# Nanobody Mutations at the Interface with a Bacteroidota TonB C-Terminal Domain-Containing Protein

The target was a TonB C-terminal domain-containing protein from Bacteroidota.

Target sequence: MKTASCLIICMLYLGFVHSYSQTNQQVTIQQEAQFPGGDQALIKYLYENMHWPEDIKGNVIDDQCMISLDVRADSMVENIVFLKKVGYGIDQQISELLKRKKFVPSIQNNIPVKMNIMLTIPIQYRKK

Starting nanobody, numbered sequentially along the chain: EVQLVESGGGLVQAGGSLRLSCVASGIGANLEIAAWYRQPPGNERDWVATILGGSLYYADSVKGRFTVSRDNAKNTLYLQMNSLEPEDTATYYCWDAINPIWGQGTLVTVSS

Computed backbone of the complex, before any changes:
């Protein structure tokens, strides 16, 4: 093998070390804040625990609740702000249910940090 | 840091009108997704209206009487309040969803 082949192998190792150094560089955001299990788990949790109203206009609710909240580094939810309410007492129930659940916090540079997230929760209910 | 300053509150007779302004300032200031809230004396803050890009949402209690709008050039959110009632008496707050912060509020008093 020539010296040039040794340099190519060293470049591949340096490229791998460069790539390993880049992968060893702390990623700014290693994990986003979210409900444990993601959006489908969130919807299931809310729907299983809500009491649906009897006094609705018409037979159907087909709407969405839009929420901003903070997920603290300790997994607790705070600072819930509605961008859109549905009414019928649904919004208050959602707020209470979210406060009872530990979320997955954001992890940045290997440290849990507070992060604001926005949730859009479909509210689909048919009265019988 | 983004800052929000509400203005335009005051004393008005029932049936009157007011226009509130919320001016956003600072690097990254943007009111593309923003809301108006109000806090009646001794009560919790309650949602009034939201602008979300091109969509407008209103609480049932103000629908048809209040109009939210935005002036992009001035980085200002407006709340036009018509047909005011005594139950509209509250401190009105602007909230920026993109930079989650509250303004200091502006007091609206509606006399009978």
């Amino acid at each position: 093998m020539k010296t040039a082949s040794c340099l190519i192998i060293c470049m591949l190792y340096l490229g791998f070390v460069h790539s390993y150094s880049q992968t060893n560089q702390q990623v700014t955001i290693q994990q986003e804040a979210q409900f444990p299990g993601g959006d489908q788990a969130l919807i299931k949790y809310l729907y299983e625990n809500m009491h649906w109203p009897e006094d609705i206009k018409g037979n159907v609710i087909d709407d969405q609740c839009m929420i901003s909240l903070d997920v603290r580094a300790d997994s607790m939810v705070e600072n819930i702000v509605f961008l859109k309410k549905v009414g019928y007492g649904i919004d208050q129930q959602i707020s209470e249910l979210l406060k009872r659940k530990k979320f997955v916090p954001s992890i940045q540079n290997n440290i849990p940090v507070k992060m604001n997230i926005m949730l859009t929760i479909p509210i689909q209910y048919r009265k019988k | 840091e983004v800052q929000l300053v509400e203005s335009g509150g005051g004393l008005v007779q029932a049936g009157g009108s007011l226009r509130l302004s919320c001016v956003a300032s600072g690097i990254g200031a943007n009111l593309e997704i923003a809301a108006w809230y109000r806090q009646p004396p001794g009560n919790e803050r309650d949602w009034v209206a939201t602008i979300l890009g091109g969509s407008l949402y209103y609480a049932d209690s103000v629908k048809g009487r209040f109009t939210v709008s935005r002036d992009n050039a001035k980085n200002t959110l407006y709340l036009q309040m018509n047909s005011l009632e005594p139950e509209d008496t509250a401190t009105y707050y602007c909230w920026d969803a993109i930079n989650p912060i509250w303004g200091q509020g502006t007091l609206v008093t509606v006399s009978s």

All structures and outcomes reported here were computed, and no affinity was measured.

## CDR3 and the contact with Met66 and Lys84

The first trial introduced Pro100Thr into the binder's CDR3, where the proline lay against the target's Asn116. Predicted binding improved relative to the starting design, and the variant became the incumbent, the best design so far. Threonine kept the contact with Asn116. A small polar side chain may suit this polar neighbor better, or removing the proline ring may have relaxed the loop.

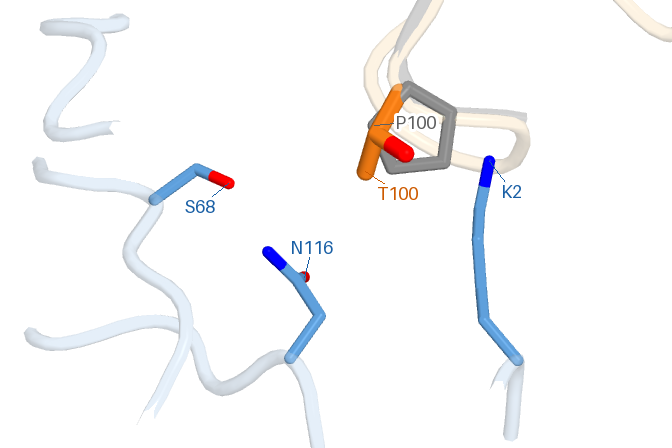
Pro100Thr with target Lys2, Ser68 and Asn116, the old binder overlaid on the new pose; in close-ups the old side chain is gray, the new one orange and target residues blue. Each close-up shows one of several predicted models, with close polar atoms joined by dashes; the description keeps to bonds found in a majority of the models.

Ile98Glu altered a CDR3 residue that had no consistent contact with the target. The variant was predicted to be a better binder than the incumbent and replaced it. Glutamate made no lasting contact either, so the contacts do not explain the gain.

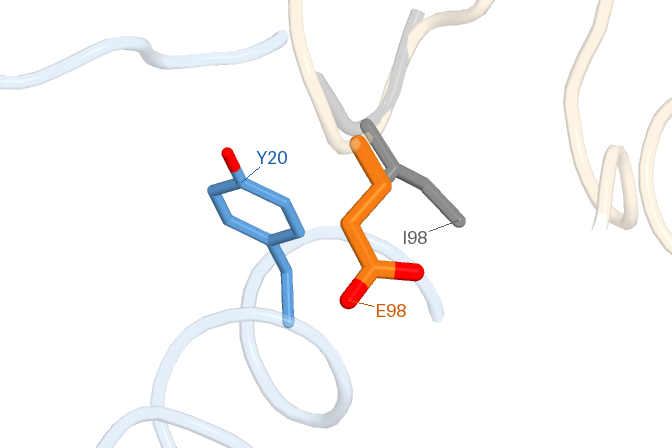
Ile98Glu and target Tyr20, with the old binder overlaid on the new pose.

In CDR2, Tyr57Phe removed the hydroxyl from a ring that rested on the target's Met66 and Lys84. Modeling suggested that the binder lost affinity, and the tyrosine stayed. Phenylalanine touched the same two residues, so any contribution from the hydroxyl was not apparent as a specific bond.

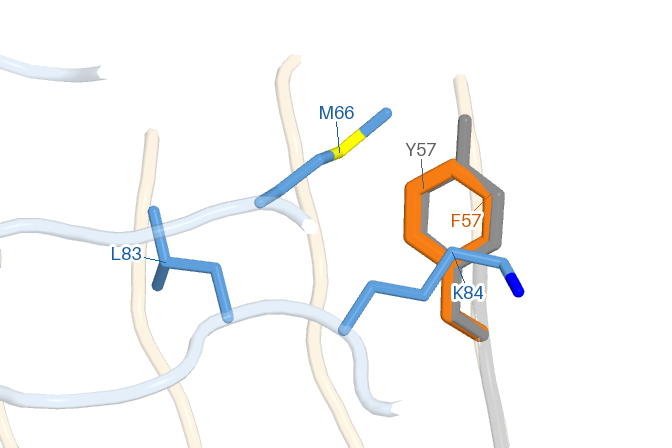
Tyr57Phe with target Met66, Leu83 and Lys84, the old binder overlaid on the new pose.

Glu98Tyr placed an aromatic ring where the binder's glutamate had made no regular contact. It amounted to a large downgrade in predicted binding, and Glu98 was retained. The variant could not be placed on the target with confidence. Since glutamate had outperformed both isoleucine and tyrosine, the position may prefer charge to hydrophobic bulk.

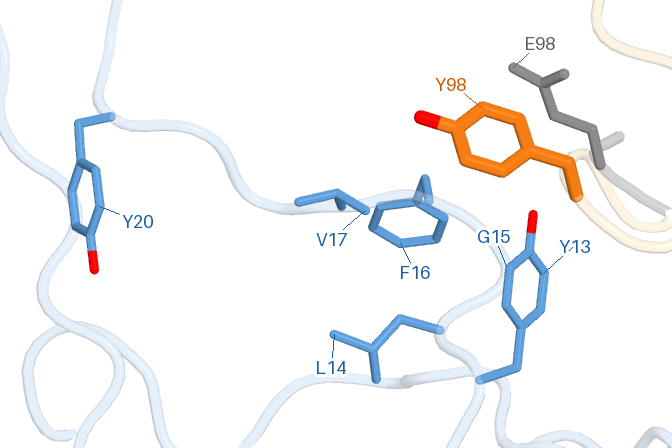
Glu98Tyr with target Tyr13, Leu14, Gly15, Phe16, Val17 and Tyr20.

## The surface around Val81 and Leu83

Trp95Phe shrank a CDR3 ring that covered the target's Ser68, Val81 and Leu83. In predicted binding the variant roughly tied with the incumbent, and it was not adopted. Phenylalanine gave up Ser68 but kept both hydrophobic partners, while the binder's Ala97 gained contact with Leu83 and its Ile33 lost it. A single ring was apparently enough to cover Val81 and Leu83.

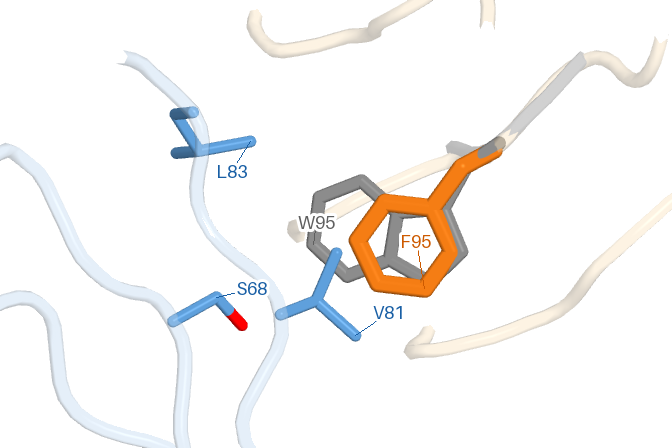
Trp95Phe with target Ser68, Val81 and Leu83.

Thr50Phe + Ala97Phe enlarged two small binder residues. Thr50, in CDR2, lay against the target's Leu83 and hydrogen-bonded to its backbone, whereas Ala97 only grazed the target's Asn116. Predicted binding weakened sharply, and the incumbent stood. No reliable pose emerged. Phenylalanine cannot make the threonine's side-chain hydrogen bond, and either ring could have crowded the interface, but the two effects could not be separated.

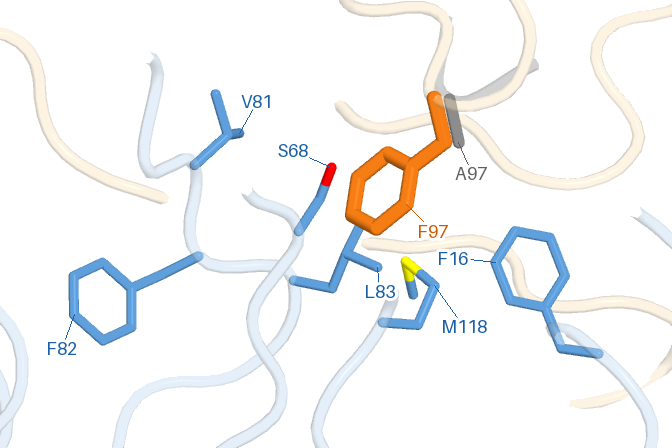
Ala97Phe with target Phe16, Ser68, Val81, Phe82, Leu83 and Met118, the variant overlaid on the earlier design's pose.

Thr50Ala + Leu52Phe trimmed the same threonine and enlarged a CDR2 leucine that just brushed the target's Met66. The variant was predicted to be a far worse binder than the incumbent and was discarded. It took up a different pose, in which Ala50 touched Leu83 without the hydrogen bond and Phe52 lay on the target's Ser68, Asn116, Ile117 and Met118. Losing the bond may have freed the binder to shift, although this trial could not assign the effect to either mutation.

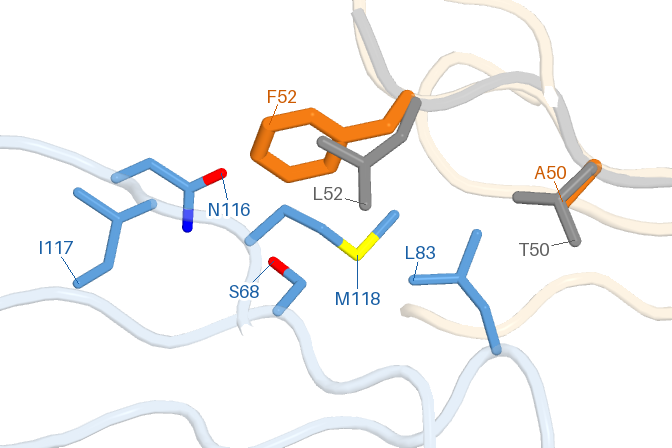
Thr50Ala + Leu52Phe with target Ser68, Leu83, Asn116, Ile117 and Met118, the old binder overlaid on the new pose.

Leu52Phe + Trp95Phe replaced both the leucine at the edge of Met66 and the tryptophan over Ser68, Val81 and Leu83. According to the modeling, the binder gained affinity, and both mutations were carried forward. Phe52 now spanned the target's Met66, Leu83 and Met118. Phe95 again covered Val81 and Leu83, and Ala97 again took over from Ile33 in touching Leu83.

Because Trp95Phe alone had been neutral, the gain probably came from Phe52 filling a hydrophobic patch that leucine scarcely reached, though the two rings may have cooperated. The result also cast suspicion on Thr50Ala in the preceding trial.

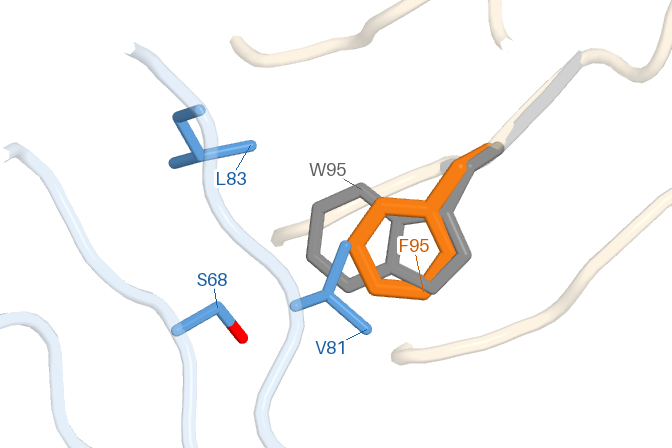
Trp95Phe with target Ser68, Val81 and Leu83.

## CDR1 and CDR2 around Met66, Lys84 and Met118

Ile33Phe + Tyr57His changed the CDR1 isoleucine resting on the target's Met118 and the tyrosine lying on Met66 and Lys84. The pair was about neutral for predicted binding and was not kept. Both new residues retained their predecessors' partners. In CDR3, Ala97 gained contact with Met118 and a backbone hydrogen bond to Asn116, while Thr100 traded its packing against Asn116 for a hydrogen bond to the target's Asp70. Gains and losses may have offset one another.

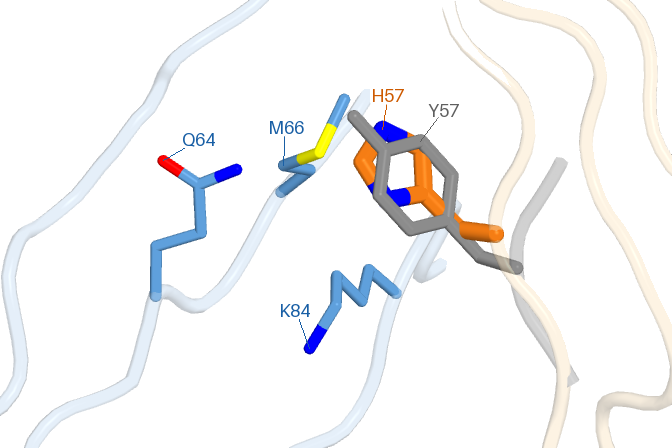
Tyr57His with target Gln64, Met66 and Lys84.

Tyr57His was then tried alone on the ring facing Met66 and Lys84. The predicted advantage went to the incumbent, which kept its tyrosine. Histidine reached both target residues, but its smaller, more polar ring probably covered them less effectively. By inference, Ile33Phe had compensated for this loss in the paired variant.

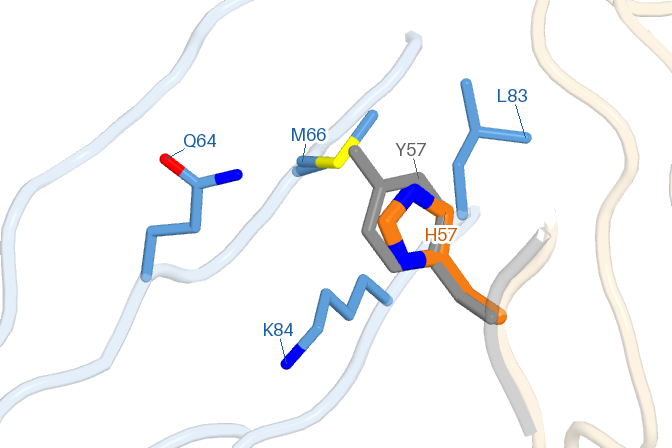
Tyr57His with target Gln64, Met66, Leu83 and Lys84.

Tyr57Lys put a flexible, positively charged chain in place of the same ring. Predicted binding weakened greatly, and the mutation was rejected. There was no dependable pose from which to read contacts. A plausible reason is that lysine both removed the flat packing surface and brought like charge close to the target's Lys84 and Lys85.

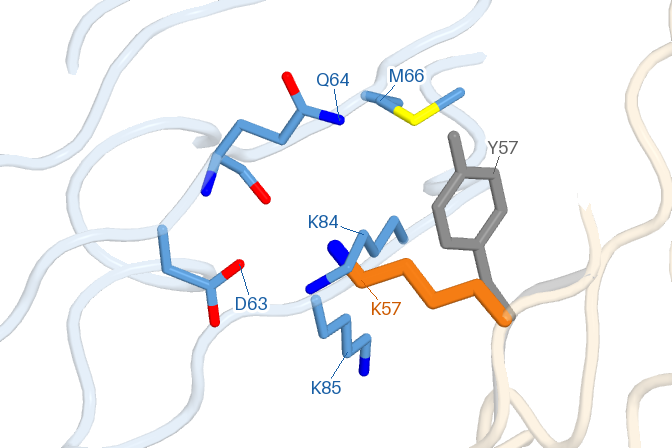
Tyr57Lys with target Asp63, Gln64, Met66, Lys84 and Lys85, the variant overlaid on the earlier design's pose.

Tyr57Met presented Met66 and Lys84 with a flexible but uncharged side chain instead. This variant was predicted to bind less well than the incumbent and was set aside. Methionine preserved both contacts, which suggested that hydrophobicity alone was insufficient. A broad, rigid ring may lie better against the target's methionine and the aliphatic stem of its lysine.

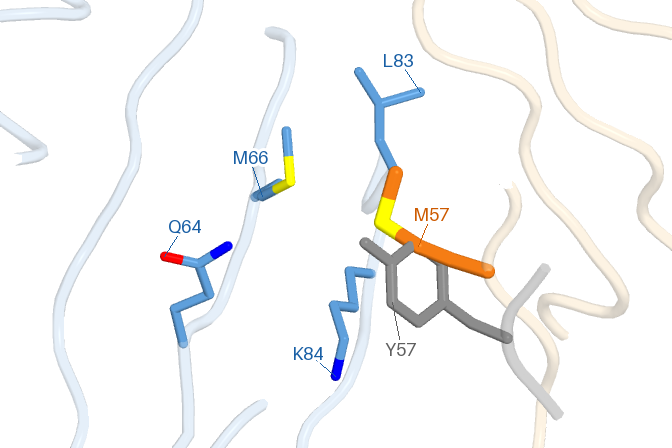
Tyr57Met with target Gln64, Met66, Leu83 and Lys84.

Ser55Glu added negative charge at a CDR2 position with no persistent target contact. Modeling indicated that the binder retained about the same affinity, and the incumbent remained. Glutamate also found no steady partner, as would be expected of a side chain lying away from the interface.

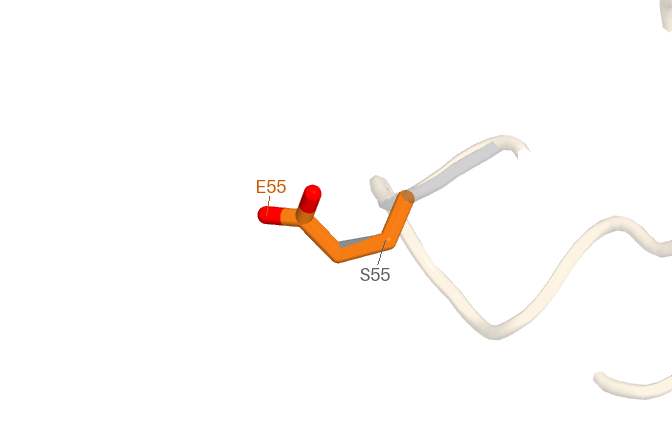
Ser55Glu, with the old binder overlaid on the new pose and no target residue close enough to be drawn.

Tyr57Phe was revisited, again removing the hydroxyl from the ring on Met66 and Lys84, now in a binder carrying Phe52 and Phe95. This time it was essentially neutral for predicted binding, and Tyr57 stayed in place. Both contacts persisted. With Phe52 also touching Met66, the hydroxyl may have mattered less than before, although the contacts did not explain the difference.

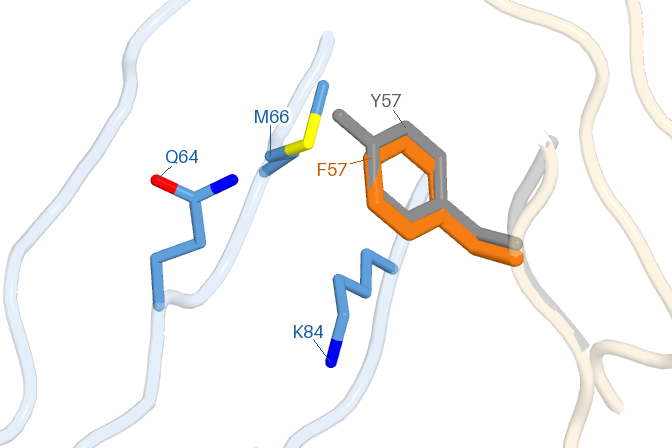
Tyr57Phe with target Gln64, Met66 and Lys84.

Ile33Thr made the binder's CDR1 contact with Met118 smaller and more polar. The comparison of predicted binding favored the incumbent, so Ile33 was kept. Threonine still touched Met118, but the binder's Phe52 lost its contact with Leu83. Hydrophobic bulk at position 33 may therefore both cover the methionine and help to position Phe52.

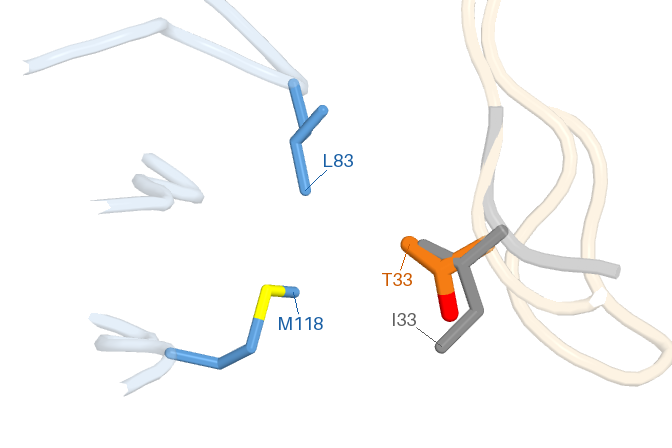
Ile33Thr with target Leu83 and Met118.

Thr50His + Tyr57Leu replaced the threonine bonded to the Leu83 backbone and the ring over Met66 and Lys84. Predicted binding fell steeply, and neither mutation was adopted. The variant yielded no trustworthy pose. Histidine may have been too large for the threonine's site, and leucine lacked the ring that position 57 seemed to favor, but neither was tested alone.

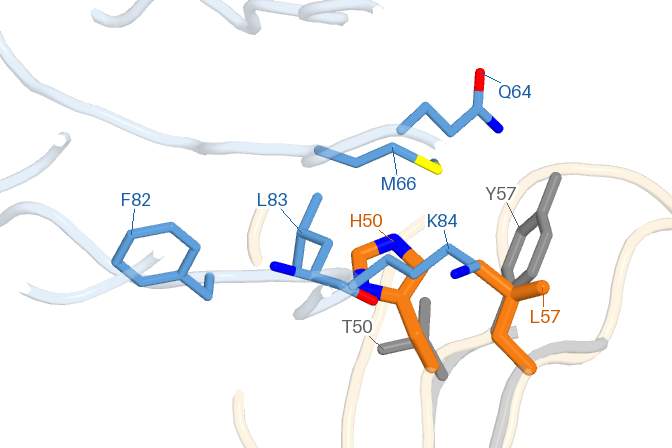
Thr50His + Tyr57Leu with target Gln64, Met66, Phe82, Leu83 and Lys84, the variant overlaid on the earlier design's pose.

## What the target favors in a binder

The best design carried Leu52Phe + Trp95Phe + Ile98Glu + Pro100Thr. It was predicted to bind far better than the starting nanobody, and its interface was modeled with confidence.

Final sequence: EVQLVESGGGLVQAGGSLRLSCVASGIGANLEIAAWYRQPPGNERDWVATIFGGSLYYADSVKGRFTVSRDNAKNTLYLQMNSLEPEDTATYYCFDAENTIWGQGTLVTVSS

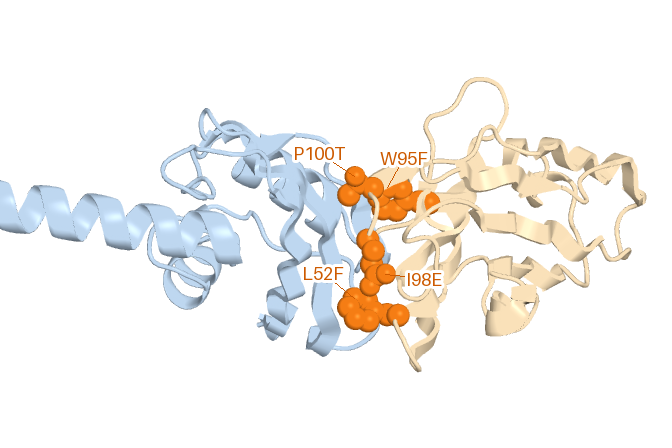
The whole final complex, with the target pale blue, the binder pale orange and side chains that differ from the start shown as orange spheres.

The predictions favored hydrophobic coverage of the target's Met66, Val81, Leu83 and Met118, supported by hydrogen bonds to the backbone of the strand containing Leu83. On the binder, this meant phenylalanine at position 52 to bridge Leu83 and the two methionines, and an aromatic ring at 95 over Val81 and Leu83. Position 33 favored a sizable hydrophobic residue against Met118, namely isoleucine or possibly phenylalanine. At 57, tyrosine was the most dependable partner for Met66 and Lys84, with phenylalanine matching it only in the later background.

Thr50 appeared worth preserving for its hydrogen bond to Leu83. All three variants that replaced it fared far worse in prediction, though each carried a second mutation. In CDR3, the predictions favored threonine at 100 against Asn116 and glutamate at 98, the latter without a steady contact to account for it.

The binder's framework supplied the remaining contacts, none of them tested by mutation. Tyr37 and Trp102 lay on Val81, and Tyr37 also hydrogen-bonded to the Phe82 backbone. Trp47 ran along Leu83, Lys84 and Lys85 and bonded to the Leu83 backbone, while Asp46 formed a salt bridge with Lys85.

The predictions argued most strongly against lysine at binder position 57 and tyrosine at 98. They also disfavored histidine or methionine at 57 and threonine at 33, and, less certainly, added bulk at 50 or 97. Negative charge at position 55 was tolerated but brought no predicted benefit.